Minibinder mutations against an ArsR family transcription regulator

The target is an ArsR family transcription regulator from Lactobacillaceae.

Target sequence: MENEMDHEMIVKRLAELMPPTDELSRITAIFKALGDPTRARIIYALAVSKLSVGELATGLALTQSNVSHQLTVLKQLKLVVGTRNGRNVHYQLADKHIISIFQQVAAHAEEADN

Starting binder sequence: DEEDEDELELDFEQLHDNLVPQMDPESARALRRAHEAFLPRLRQARRDGDLELLEEIADAGFRAYGAVEEEIARRKAAQ

Predicted starting complex, target first:
């Protein structure tokens, strides 16, 4: 009886704490996008300054089409925003805490080695 | 956001405008024709609000322009 009630309370508590399915899908999509090395390099570059596609392509030694493609993915997930100036668009991180995700993972990896 | 979709079209215009001057005239004309056929499909998917189709069209466009960009780079490296 006590074990049955304990399990029922655990199940109910898990149901209350679990994010809605659509929110969890958005969260996992963000982590999937951040797991790509090219997109990670773009995020690090944008943490330093606003940059255009041309500046990112030159600075990271990538084609403009590749950079534009990756920025489209990041923009769709609201990780970056573009500001239009004539025919040029300059990109920046939507939230400066985005770089903190990488910093926390790096800190965790260091702790696990110790 | 409608402003974000305008930025996508600008990205493709910039890719096109950057590549055409680096090509022989026949190849430049072919790229122009492909570009002019491509943009209406992108715009239509945007107007329809069909985000999955829009992503598929944009992905195909980036791969196609990327292949051209890489070919030009290969030719320059061989000079």

All structures and binding effects here are computed, not measured, and may be mistaken.

Following Asp4Asn, Leu10Ser, Phe62Tyr and Glu69Asp in the binder, the complex shows impaired predicted binding. In the starting design, Asp4 has a backbone hydrogen bond to target Lys75, Leu10 rests on target Arg84, and Phe62 lies against target Ser65, Ser68 and His69. Binder Glu69 hydrogen-bonds to the backbone of target Gln64 and Ser65, which a shorter aspartate may struggle to reach. The variant cannot be placed reliably, and the starting design remains the current lead.

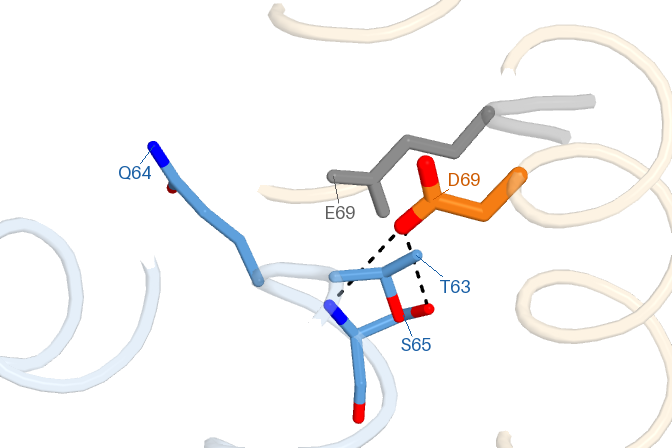
Glu69Asp beside target Thr63, Gln64 and Ser65, with the old side chain in gray, the new one in orange and target residues in blue. In every panel, a dashed line is a polar contact in that particular model; the text goes by what most predictions agree on, which may be fewer bonds.

Together, Asp4His, Asn18His, Phe62Thr and Glu69Gln are predicted to destabilize the complex greatly. In the binder's third helix, Thr62 gives up the aromatic ring, while Gln69 keeps its length but loses a charge well suited to backbone NH groups. Either could matter, but there is no dependable model of the new contacts.

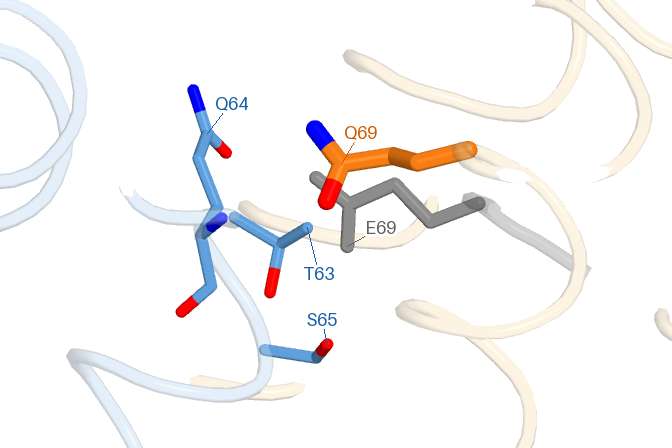
Glu69Gln overlaid on the earlier design's pose, near target Thr63, Gln64 and Ser65.

When Gln14Met, Leu15Arg, Glu55Asn and Phe62Ile are applied, contact with the target should weaken. Binder Gln14 and Glu55 only graze the target, whereas Leu15 sits against target Gln64 and Ser65. Losing that leucine or the Phe62 ring seems the likelier cause, though the variant's placement is uncertain.

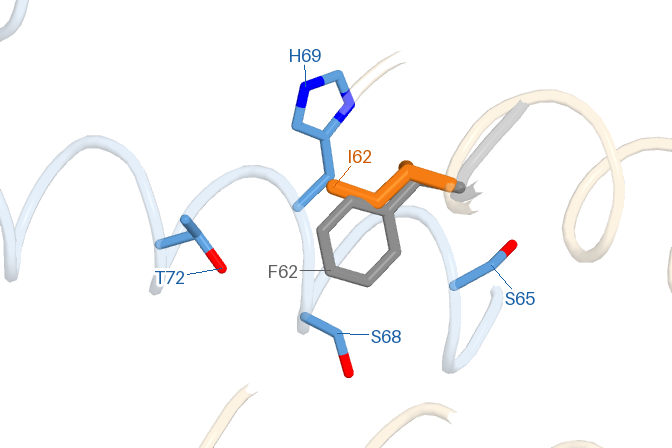
Phe62Ile overlaid on the earlier design's pose, near target Ser65, Ser68, His69 and Thr72.

Following Gln14Asn and Glu55Phe, the modelled complex shows improved binding. In the binder's first helix, Gln14 only brushes target Arg87 and Asn88, but the shorter Asn14 hydrogen-bonds to the backbone and side chain of Arg87. In the third helix, Phe55 turns a glancing contact with target Gln76 into packing against Thr72 and Gln76. Binder Leu10 also gains contact with target Arg87, and binder Phe62 with target Thr72. Either mutation could account for the gain, and both carry forward in the new current lead.

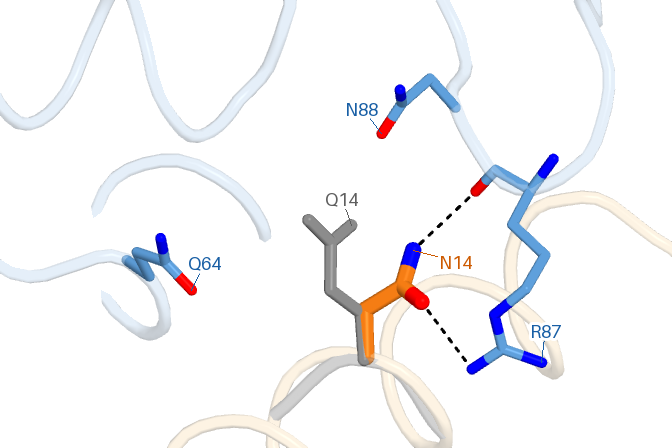
Gln14Asn with target Gln64, Arg87 and Asn88.

The predicted outcome of Leu8Asn and Leu15Met is a much less stable complex. Binder Leu8 only skims target Thr72, but asparagine is less favorable in a helix, and flexible Met15 may fit target Gln64 and Ser65 less well than leucine. Without a reliable bound structure, both ideas remain guesses.

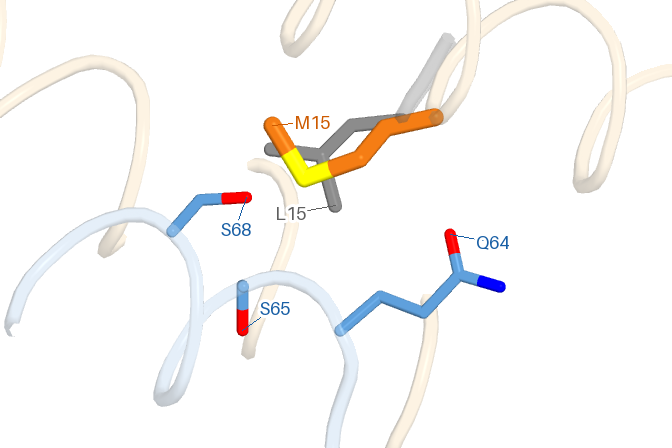
Leu15Met with target Gln64, Ser65 and Ser68.

When Leu10Asn, Leu15Ser, Asn18Ser and Phe62Asn are applied, binding is expected to weaken sharply. Small polar groups replace the binder's hydrophobic side chains at 10, 15 and 62, and Asn18, which hydrogen-bonds to target Gln64 in the current lead, is shortened. No clear binding arrangement emerges, plausibly because so much packing surface is gone.

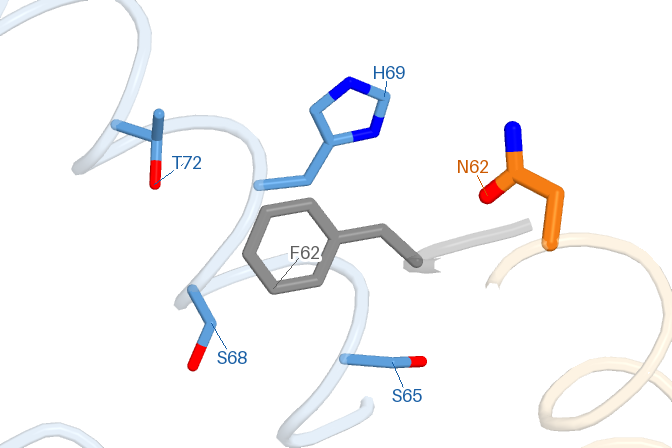
Phe62Asn overlaid on the earlier design's pose, near target Ser65, Ser68, His69 and Thr72.

Following Glu7Asp, Leu8Phe, Leu10Ile and Glu69Asp, predicted binding is severely impaired. Binder Glu7 forms a salt bridge with target Lys75 and lies against Gly82 and Val89 in the target's strands. Both aspartates preserve charge, so lost reach is a possible cause. The reshaped side chains at 8 and 10 could also contribute, and the new contacts are unresolved.

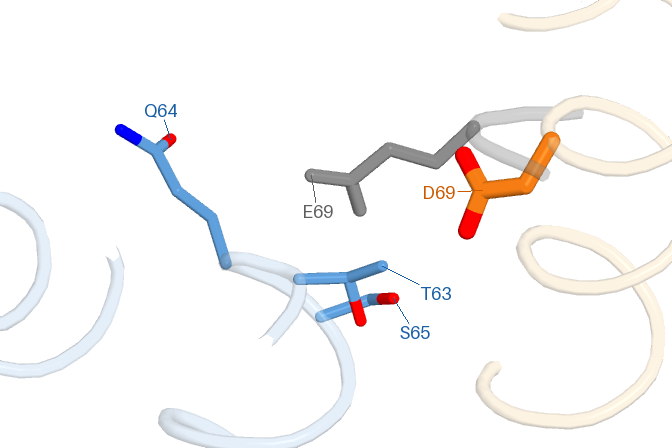
Glu69Asp overlaid on the earlier design's pose, near target Thr63, Gln64 and Ser65.

Combining Glu2Ile, Glu7Lys, Leu10Phe and Phe62Glu strongly destabilizes the modelled complex. Binder Glu2 has no lasting contact to lose, but Lys7 would face a like charge in target Lys75, and Glu62 puts an acid where a ring covers target Ser68, His69 and Thr72. These mismatches may explain why the variant finds no convincing position.

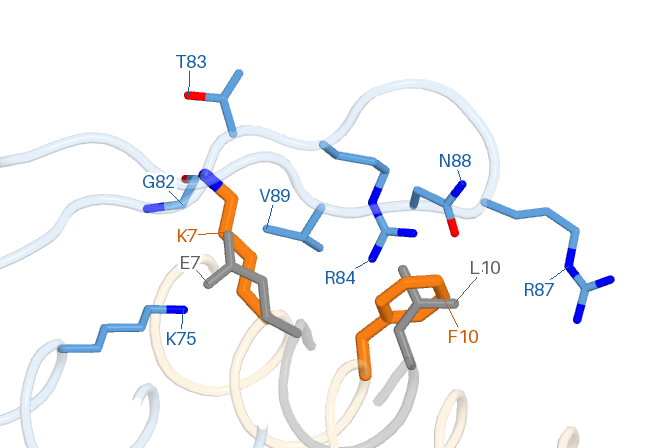
Glu7Lys and Leu10Phe with target Lys75, Gly82, Arg84, Arg87 and Val89.

When Glu5Tyr and Leu8Gln are applied, the interaction is predicted to weaken. Binder Glu5 makes a salt bridge with target Arg84, and Tyr5 offers no steady contact in its place. Binder Gln8, like the leucine, stays at the fringe of target Thr72. The lost bridge, along with a lost hydrogen bond from binder Asn14 to target Arg87, may outweigh new contacts with target Val89 and Tyr91.

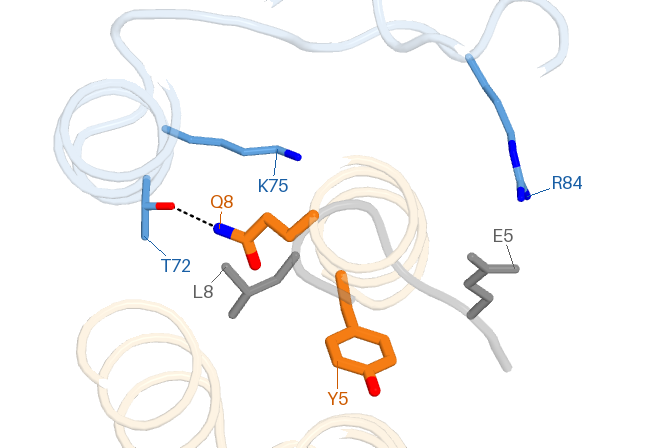
Leu8Gln and Glu5Tyr with target Thr72, Lys75 and Arg84.

Following Asp11Leu, Leu15Ile, Glu36Arg and Asp59Ser, the complex shows essentially unchanged predicted binding. Each new residue behaves like its predecessor: Leu11 meets target Ser68, Ile15 covers target Gln64 and Ser65, and Ser59 hydrogen-bonds to target His69. Position 36, in the binder's second helix, stays out of the interface. The variant is not carried forward.

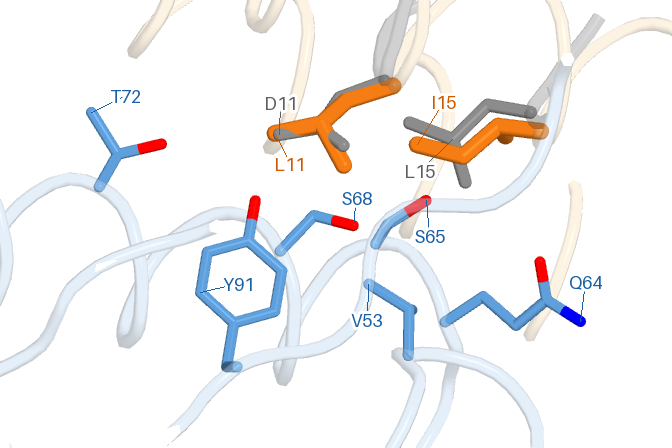
Asp11Leu and Leu15Ile with target Val53, Gln64, Ser65, Ser68, Thr72 and Tyr91.

The computed outcome of Glu2Arg, Glu5Ala, Leu10Phe and Asp17Ala is a destabilized complex. The alanines remove the salt bridges from binder Glu5 to target Arg84 and from binder Asp17 to target Arg87. Binder Phe10 lies against target Arg87, Asn88 and Val89 but leaves Arg84, and binder Asn14 loses its bond to the Arg87 side chain. This basic patch appears to prefer acidic partners.

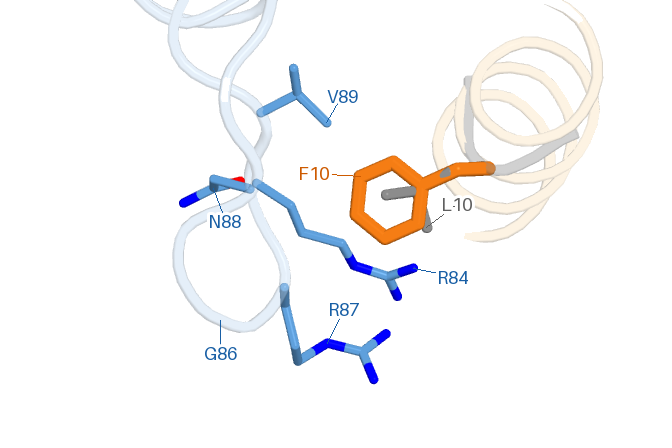
Leu10Phe with target Arg84, Gly86, Arg87, Asn88 and Val89.

With Glu5Trp and Phe62Gln applied, predicted binding weakens greatly. The binder loses both the acid paired with target Arg84 and the ring lying along the target helix, and cannot be docked with confidence. Other variants lacking Glu5 suffer less, which casts suspicion on Phe62Gln without clearing the bulky tryptophan.

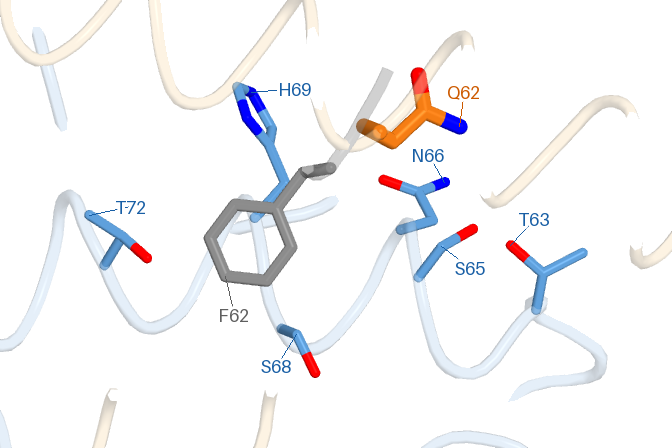
Phe62Gln with target Ser65, Asn66, Ser68, His69 and Thr72.

Following Glu7Tyr, Glu13Gln, Asn14Gln and Leu15Gln, computed binding is badly impaired. Binder Glu13 has no stable target partner, but Tyr7 cannot keep the salt bridge to target Lys75, Gln14 lengthens the amide that meets target Arg87, and Gln15 makes a packing residue polar. The bound structure is too uncertain to separate these effects.

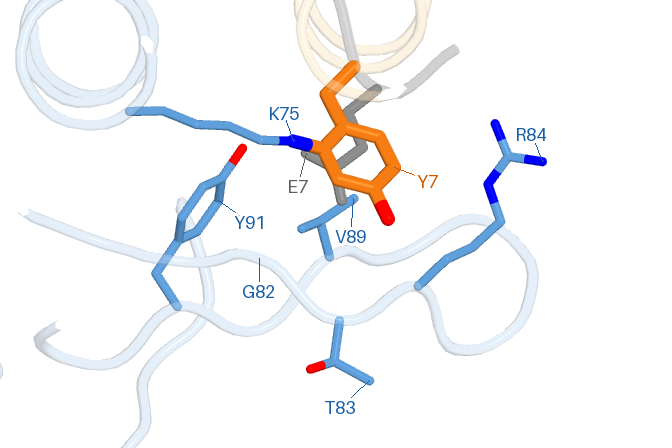
Glu7Tyr with target Lys75, Gly82, Val89 and Tyr91.

Pairing Asn14Gln with Glu69Ser is predicted to destabilize the complex severely. Serine is probably too short to replace the hydrogen bonds from binder Glu69 to target Gln64 and Ser65, and Gln14 may disturb the fit at target Arg87. No trustworthy placement is available to check either.

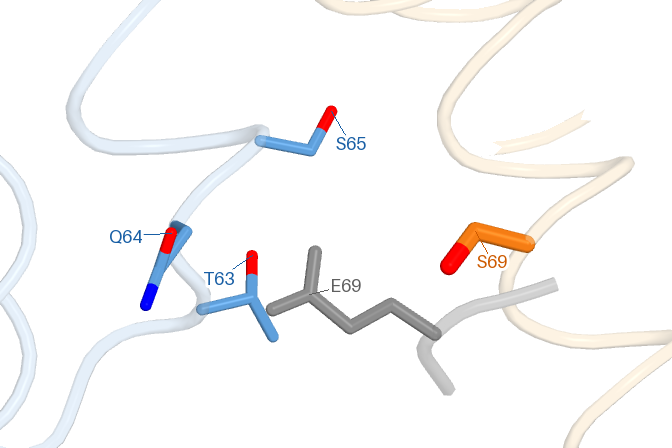
Glu69Ser with target Thr63, Gln64 and Ser65.

When Asp11Ile and Asn14Gln are applied, contact with the target should weaken. Binder Ile11 meets target Ser68 more loosely than aspartate does, and binder Gln14 keeps the hydrogen bond to the backbone of target Arg87 but not to its side chain. A new salt bridge from binder Asp4 to target Lys75 apparently does not compensate. The decline is milder than in the preceding variant, which shares Asn14Gln, suggesting that Glu69Ser carries its own cost.

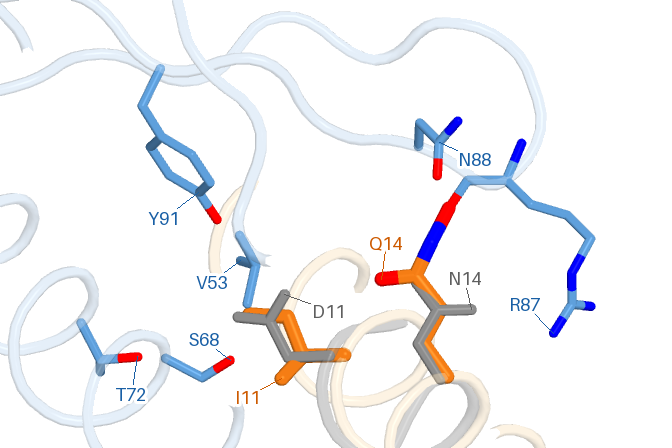
Asp11Ile and Asn14Gln with target Ser68, Thr72, Arg87 and Tyr91.

Following Asp11Leu, Asn18Asp, Glu36Arg and Gly66Asp, the complex shows greatly improved predicted binding. Binder Gly66 hardly reaches target Ser65, whereas Asp66 rests against it and hydrogen-bonds to target Thr63. Replacing glycine may also steady the third helix. Binder Leu11 trades packing on target Ser68 for light contact with Val53, Ser68, Thr72 and Tyr91, and binder Asp18 loses the hydrogen bond to target Gln64. Binder Arg36 still has no steady contact, while Asp4 gains a salt bridge to target Lys75. Since Asp11Leu and Glu36Arg also appear in the neutral variant, Gly66Asp is a plausible contributor, but no variant isolates it. All four mutations enter the current lead.

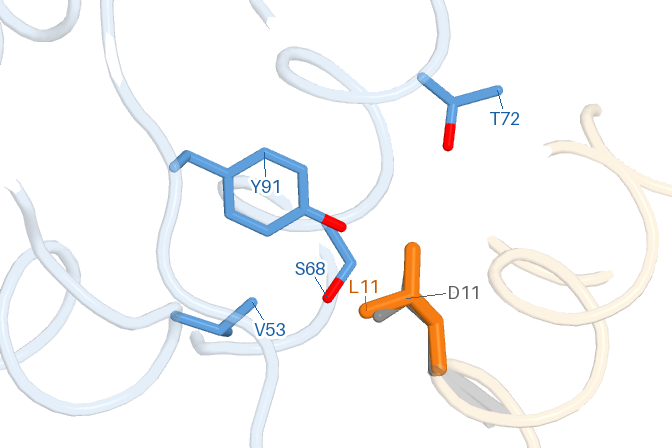
Asp11Leu with target Val53, Ser68, Thr72 and Tyr91.

The expected outcome of Asp4Asn, Leu11Ala, Asp66Leu and Glu69Ala is a far less stable complex. Binder Asn4 lacks the charge that pairs with target Lys75, Ala11 offers less surface, and the Leu66 and Ala69 side chains cannot hydrogen-bond to target Thr63, Gln64 or Ser65. These polar losses are a likely cause, although the variant has no reliable bound model.

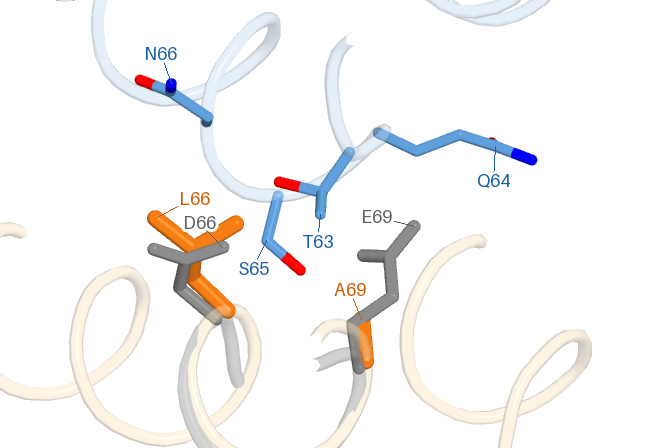
Asp66Leu and Glu69Ala overlaid on the earlier design's pose, near target Thr63, Gln64, Ser65 and Asn66.

The best design overall carries Asp11Leu, Gln14Asn, Asn18Asp, Glu36Arg, Glu55Phe and Gly66Asp. It is predicted to bind far better than the starting design, with a confidently modelled interface.

Final binder sequence: DEEDEDELELLFENLHDDLVPQMDPESARALRRAHRAFLPRLRQARRDGDLELLFEIADAGFRAYDAVEEEIARRKAAQ

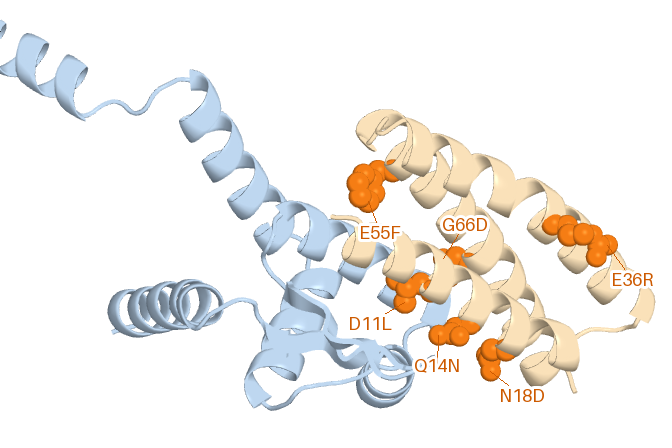
The whole final complex, with the target in pale blue, the binder in pale orange and side chains that differ from the start as orange spheres.

Because every variant combines mutations, preferences at single positions are inferences. Along the binder's first helix, the predictions favor acids facing the target's basic residues: Asp4 and Glu7 for target Lys75, Asp17 for target Arg87, and possibly Glu5 for target Arg84. They also favor leucine at 10, the short amide of asparagine at 14, and leucine or isoleucine at 15. Along the third helix, they favor phenylalanines at 55 and 62 against the target helix from Ser68 to Gln76, a small hydrogen-bonding residue at 59 for target His69, and Asp66 with a full-length Glu69 at target Thr63 to Ser65. They disfavor shortening or neutralizing binder Glu69, replacing Phe62 or Glu7, lengthening Asn14, and making the leucines at 8, 10 and 15 polar.